Client: My target is a (2Fe-2S) ferredoxin domain-containing protein from Bacillota: MSNRPFRISIRFCGGCNPRIDRRRIAAEMKDCLVKSGYVVIYNSLNADFIIYLSGCTANCARRYSGSSTPAAVIAANTLDAVVVAEEQLGMQAIKKVRDSIGKLEKPLSS

My starting minibinder is: HKFRVVELDEKANELLVNYDNYQLLVGWDKRKGTLELLIFRDEEFPEEIFIPAPKSIKKVSDLIPFARRVIIRYANQ

In silico complex, binder last:
């Protein structure tokens, strides 16, 4: 079992008028993830999980479709193209992080 | 001490640069003619600045000298 903390990147997309408060959502996610023992960095693609954070309908994860890194994509009021209330976006993205990392740490299938 | 272009995306109109412990994400809204600057340092939340894009800018790579000046100025405050 590794003692290395998992690295979570919050990758911002630029150049669009945001429909959501990206700074508040990022702050909520970072606070929760750090308290859970993860390392949180901004804008790096070199991480164990990437949370893409777009304030508009632009989907920056589409530009990196060749990447194998697990990801959650927040685009405006959506998570992974599913409509989500703004106040739930951070929590739902964190849930995806935890579910993804849990599968990596537990051999649930051969 | 080291300035790096981390990511340049002409389709997304986006430039990401690093200098020391600072990152600068420049987003270019061609319709409005504006730049969105997001400045990141360490564990602090990004500072967000909107400015008019210089008329000399024709493509995202033209922003590199400007982005270098901005991020180094912030790092040396």

What is the site like?

Consultant: On the target, a strand bearing R11 and F12 leads into a glycine-rich loop, C13 to P18. The site also takes in V40 to N43, L45, and the basic helical residues R22, R23, K30 and R63. Every structure and binding verdict here comes from computation, not experiment.

Client: If E7V and F40Y are made in the binder, does binding suffer?

Consultant: No, it is predicted to hold steady. Neither the start nor this mutant, altered on strands 1 and 4, can be placed reliably on the target. The start stays.

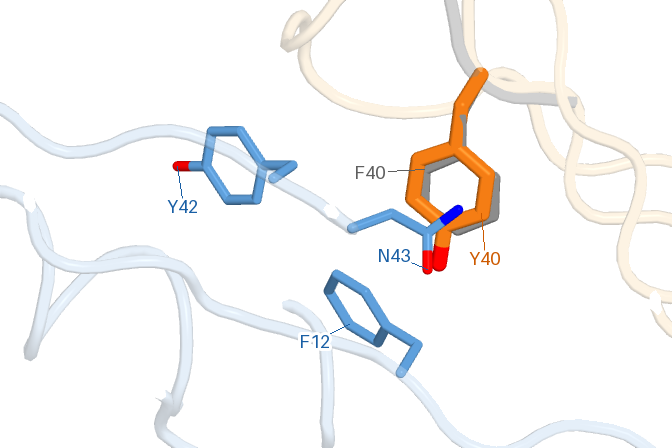
F40Y near target F12, Y42 and N43, with the old binder laid onto the new pose, the old side chain gray, the new orange and target residues blue. Dashes in these pictures mark polar contacts in a single prediction; only those that persist from model to model count as bonds in the text.

Client: Does Q23L make it a weaker binder?

Consultant: No, predicted binding is about the same. Trading an amide for a hydrophobic group on strand 3 leaves the docking uncertain, so Q23 stays.

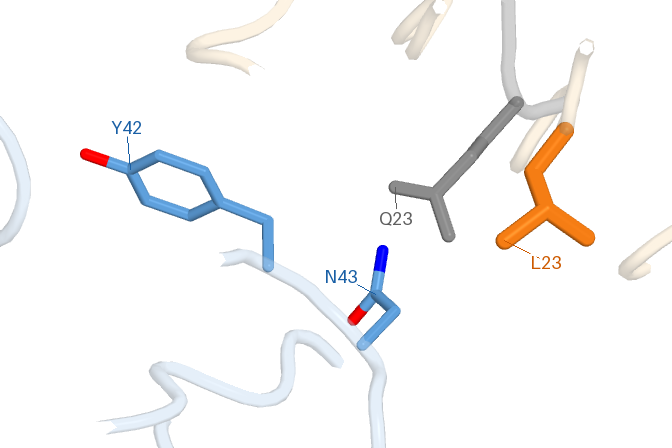
Q23L with target Y42 and N43.

Client: How does L25F affect affinity?

Consultant: No discernible effect is predicted. An aromatic ring on strand 3 brings no dependable binding mode and is dropped.

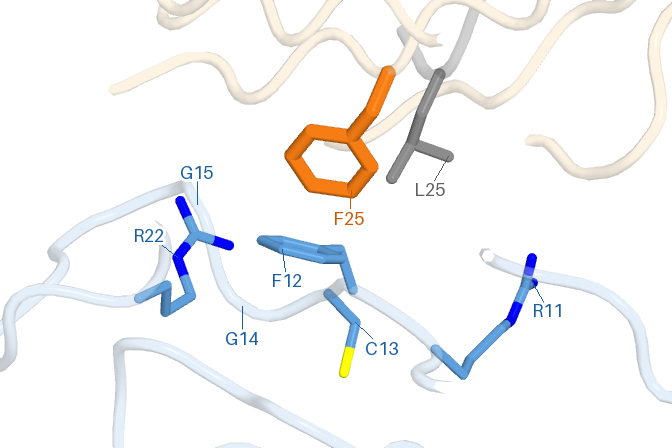
L25F with target R11 to G15 and R22.

Client: Would binding suffer with L38Y?

Consultant: No, it is expected to stay level. With tyrosine on strand 4, the placement remains unresolved, and the start is still the best design so far.

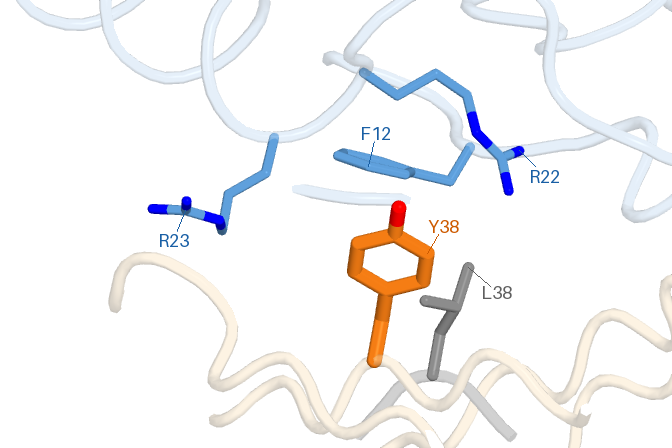
L38Y with target F12, R22 and R23.

Client: Do L25I and F40L weaken the binder?

Consultant: No, modelled binding hardly moves. Reshaping these hydrophobic side chains on strands 3 and 4 gives no trustworthy contacts, and neither is kept.

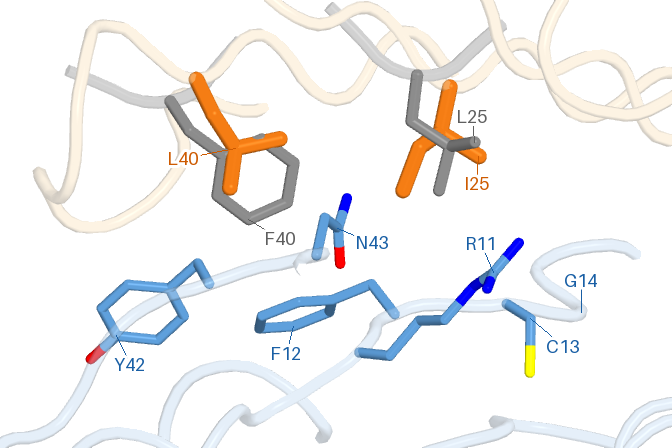
F40L and L25I with target R11 to G14, Y42 and N43.

Client: Evaluate L38M together with F50Y.

Consultant: Predicted affinity increases, and the binder now has a credible pose. Its M38 rests against target F12, while Y50 on strand 5 grazes target P18 and R22. Flexible methionine may fit the aromatic ring well, but neither mutation can be credited alone. Both carry forward.

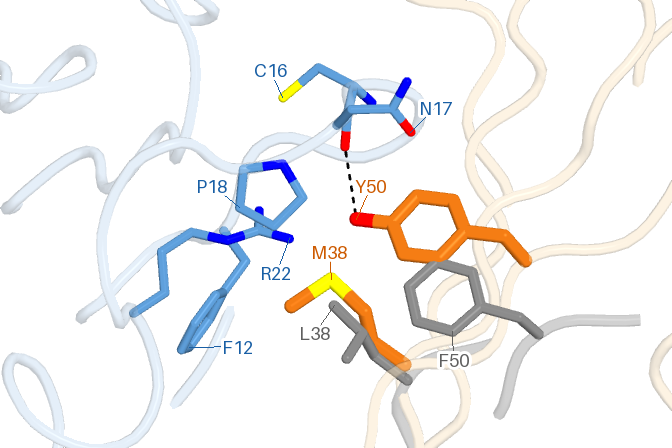
L38M and F50Y with target F12, P18 and R22.

Client: If E36K is added, does binding suffer?

Consultant: Yes, it is predicted to. Binder E36, on strand 4, forms a salt bridge with target R22. Lysine probably turns that attraction into repulsion, and the mutant no longer docks convincingly. E36 stays.

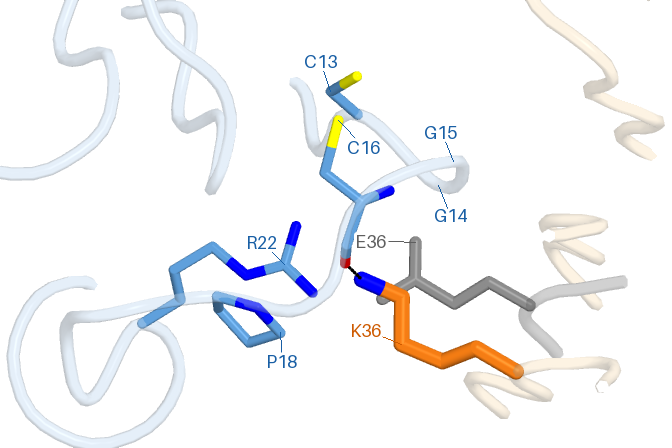
E36K with target C13 to C16, P18 and R22.

Client: Does P46I make a weaker binder?

Consultant: No, a stronger one is predicted, so I46 is kept. Proline's backbone hydrogen bond to target R23 gives way to a light touch, but binder E43 gains contacts with target I41 and Y42, and binder F45 moves from target A27 to F12. Replacing proline may let strand 5 settle differently.

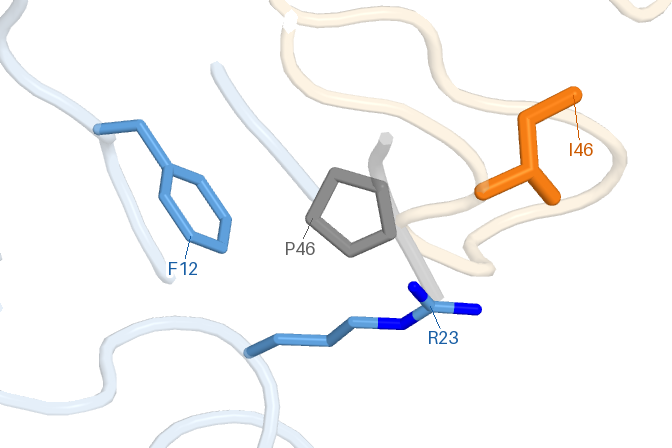
P46I with target F12 and R23.

Client: What does L25I alone do to affinity now?

Consultant: Computed affinity falls sharply, so L25 stays. Both isomers contact target F12, but binder E43 loses hydrogen bonds to target K30 and Y42, despite new contacts elsewhere with target C13 and Y64. Branching nearer the backbone may shift how the sheet sits.

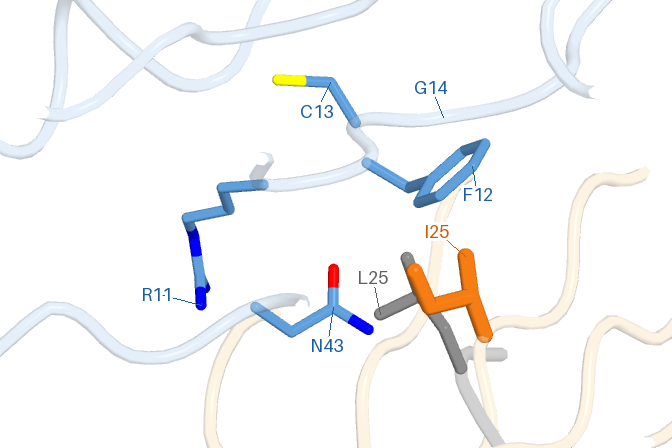
L25I with target R11 to G14 and N43.

Client: Would L25K hurt binding?

Consultant: Yes, modelled binding suffers, and the mutation is dropped. Lysine still lies against target F12 and adds a hydrogen bond to its backbone. However, it brings positive charge close to target R11, a likely penalty, and binder E14 loses its salt bridge to that arginine.

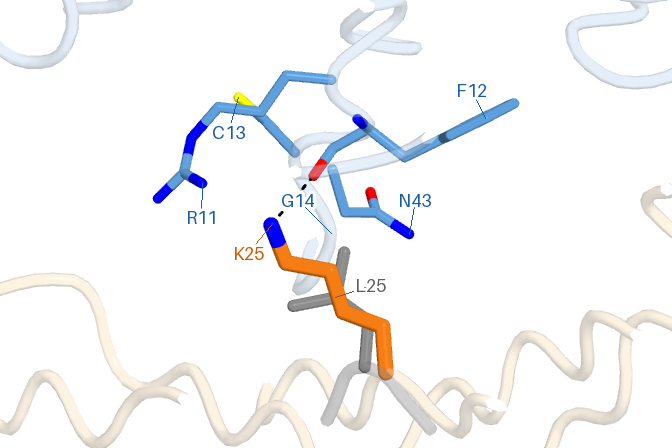
L25K with target R11 to G14 and N43.

Client: Is the I46Q mutant a weaker binder?

Consultant: Yes, it is predicted to be far weaker. Isoleucine only brushes target R23, and glutamine holds no lasting contact. Binder E36 also loses its hydrogen bond to target G15, and binder F45 leaves target F12. I46 stays, its value apparently indirect.

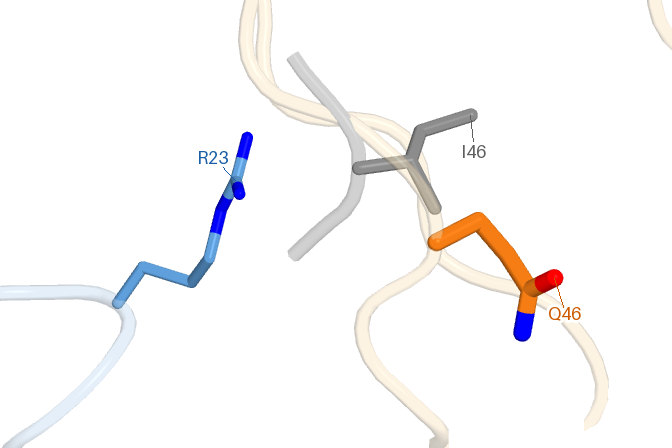
I46Q with target R23.

Client: Evaluate M38L with E43Q.

Consultant: There is no discernible effect on predicted affinity, and neither is adopted. Leucine meets target F12 as methionine does. In the binder's loop, Q43 keeps glutamate's contacts with target K30, I41 and Y42, suggesting that these need no charge.

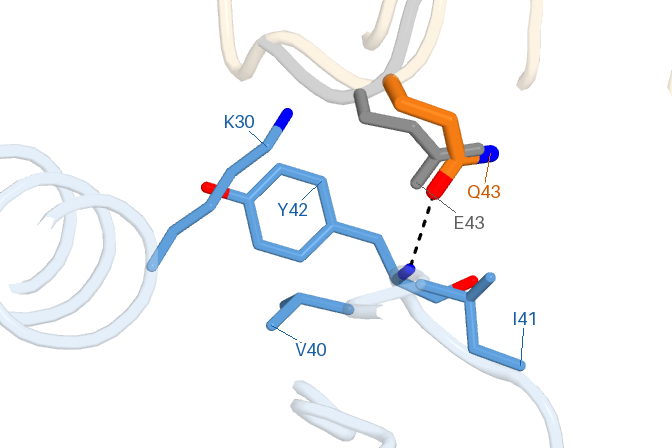
E43Q with target K30 and V40 to Y42.

Client: If E43N is made, does binding suffer?

Consultant: No, it is predicted to improve. The shorter side chain preserves those contacts and adds a hydrogen bond to the backbone of target V40. Binder E44 gains a salt bridge with target K30, and binder V6 reaches target L45. This becomes the best design so far.

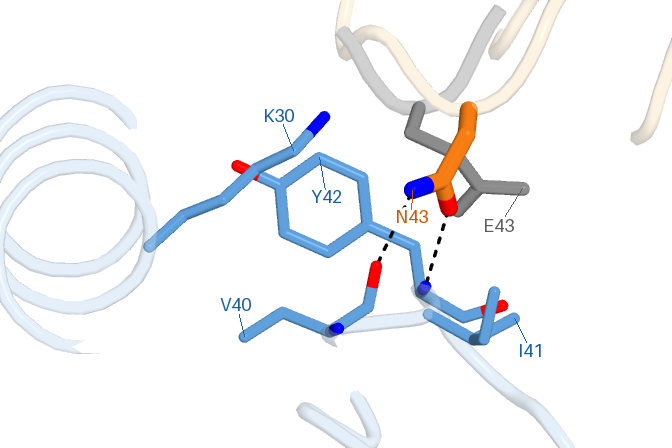
E43N with target K30 and V40 to Y42.

Client: Does E44D weaken it?

Consultant: Yes, predicted binding is weaker. The salt bridge from strand 5 to target K30 dwindles to glancing contact with target K30 and Y42, and binder V6 leaves target L45. Aspartate has the charge but seemingly lacks the reach, so E44 stays.

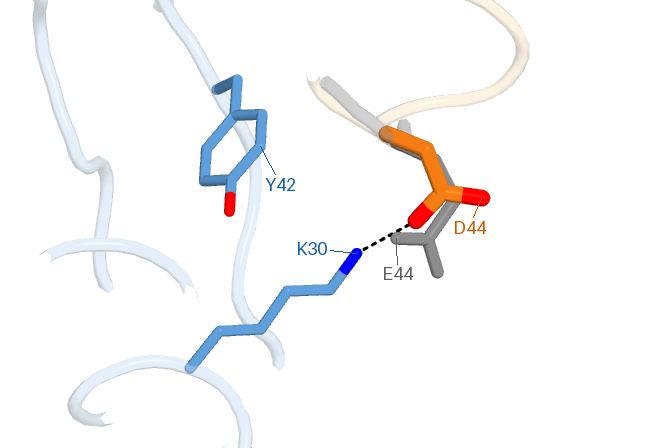
E44D with target K30 and Y42.

Client: How does N43Q in the binder affect affinity?

Consultant: Computed affinity decreases. The hydrogen bond to target V40 disappears, as does the bridge from binder E44 to target K30. Glutamine, like glutamate, appears one carbon too long for the best fit, so asparagine remains.

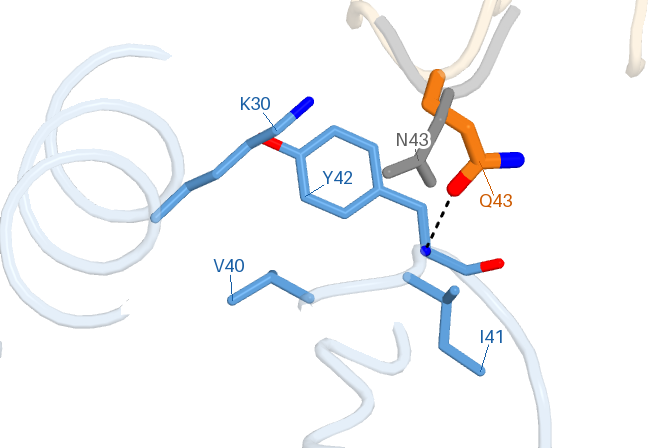
Binder N43Q with target K30 and V40 to Y42.

Client: Would binding suffer with E14Q?

Consultant: No, it is expected to improve, and Q14 is kept. This strand 2 residue gives up its salt bridge with target R63 but still leans on it and still bonds to the backbone of target G14. It gains packing with target C13 and G14, while binder D29 meets target G15. A neutral amide may nestle better against this loop.

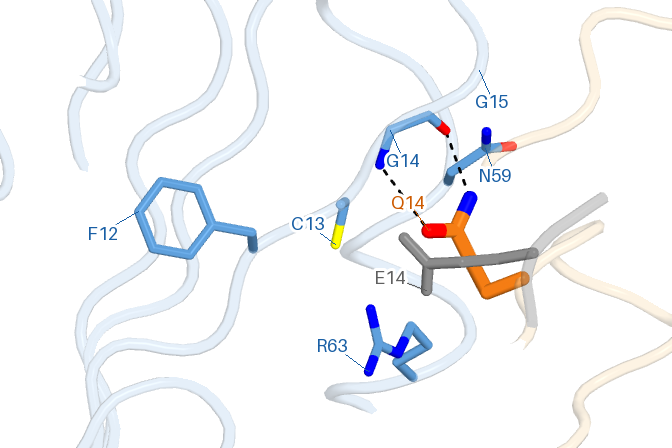
E14Q with target F12 to G15, N59 and R63.

Client: Does E36L make a weaker binder?

Consultant: Yes, weaker in the prediction. Leucine touches target G14 but cannot replace the salt bridge to target R22 or the hydrogen bond to the backbone of target G15. Binder E7 also loses its bridge to target R63. E36 is retained.

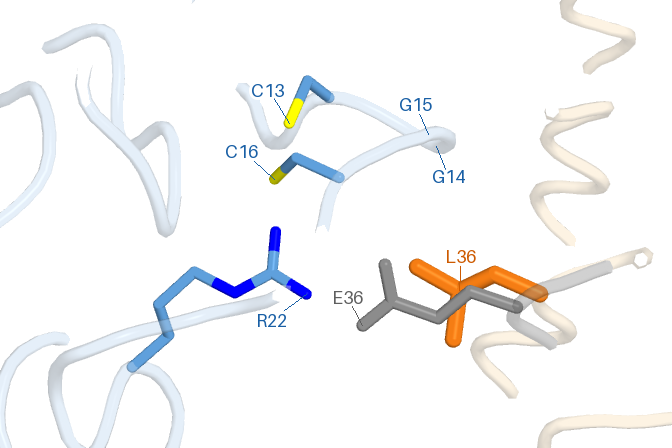
E36L with target C13 to C16 and R22.

Client: Evaluate the effect of L16Y.

Consultant: Predicted affinity decreases, so L16 stays on strand 2. Tyrosine keeps leucine's contact with target N43, adding packing against target R11 and a hydrogen bond to the backbone of target F12. Binder V6 loses target L45, but the contacts do not clearly explain the decline.

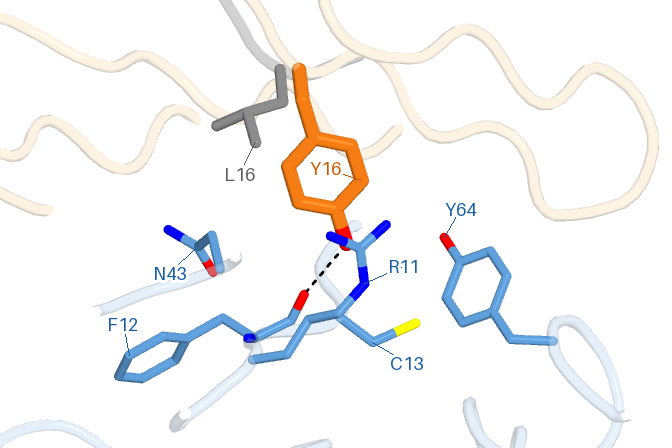
L16Y with target R11, F12, C13, N43 and Y64.

Client: Which design is best overall?

Consultant: The one carrying E14Q, L38M, E43N, P46I and F50Y, which has a confidently modelled interface and far better predicted binding than the start: HKFRVVELDEKANQLLVNYDNYQLLVGWDKRKGTLELMIFRDNEFIEEIYIPAPKSIKKVSDLIPFARRVIIRYANQ

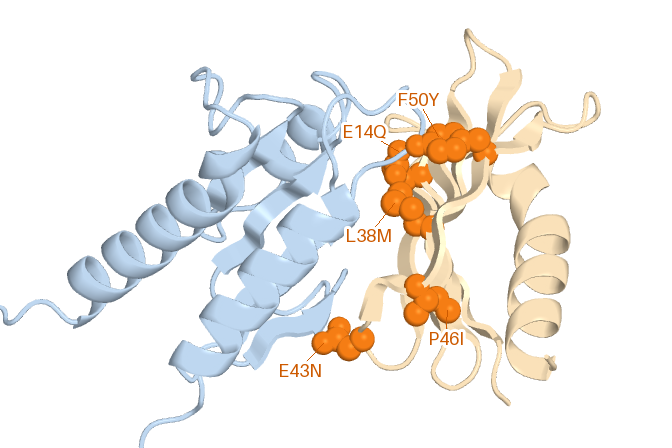
The final complex, with the target pale blue, the binder pale orange and side chains that differ from the start as orange spheres.

Client: What does this target want from a binder?

Consultant: The predictions favor a hydrophobic cluster around target F12, built from binder L25, M38, F40 and F45. Leucine does better than isoleucine or lysine at 25, while 38 seems to accept methionine or leucine. Isoleucine is preferred to proline or glutamine at binder position 46, whose backbone bonds to target R23 in the final model, and binder Y50 lies against target P18.

Around that cluster, they favor glutamates that reach basic residues: binder E36 and E48 to target R22, binder E44 to target K30, and binder E7 to target R11 and R63. Neutral amides suit two spots along the target's backbone, with binder Q14 at target G14 and the shorter binder N43 at target V40 and Y42.

They argue against lysine near the target's arginines, removing the acid at binder position 36, shortening 44, lengthening 43 or putting tyrosine at 16. Extra contacts alone do not ensure better predicted binding.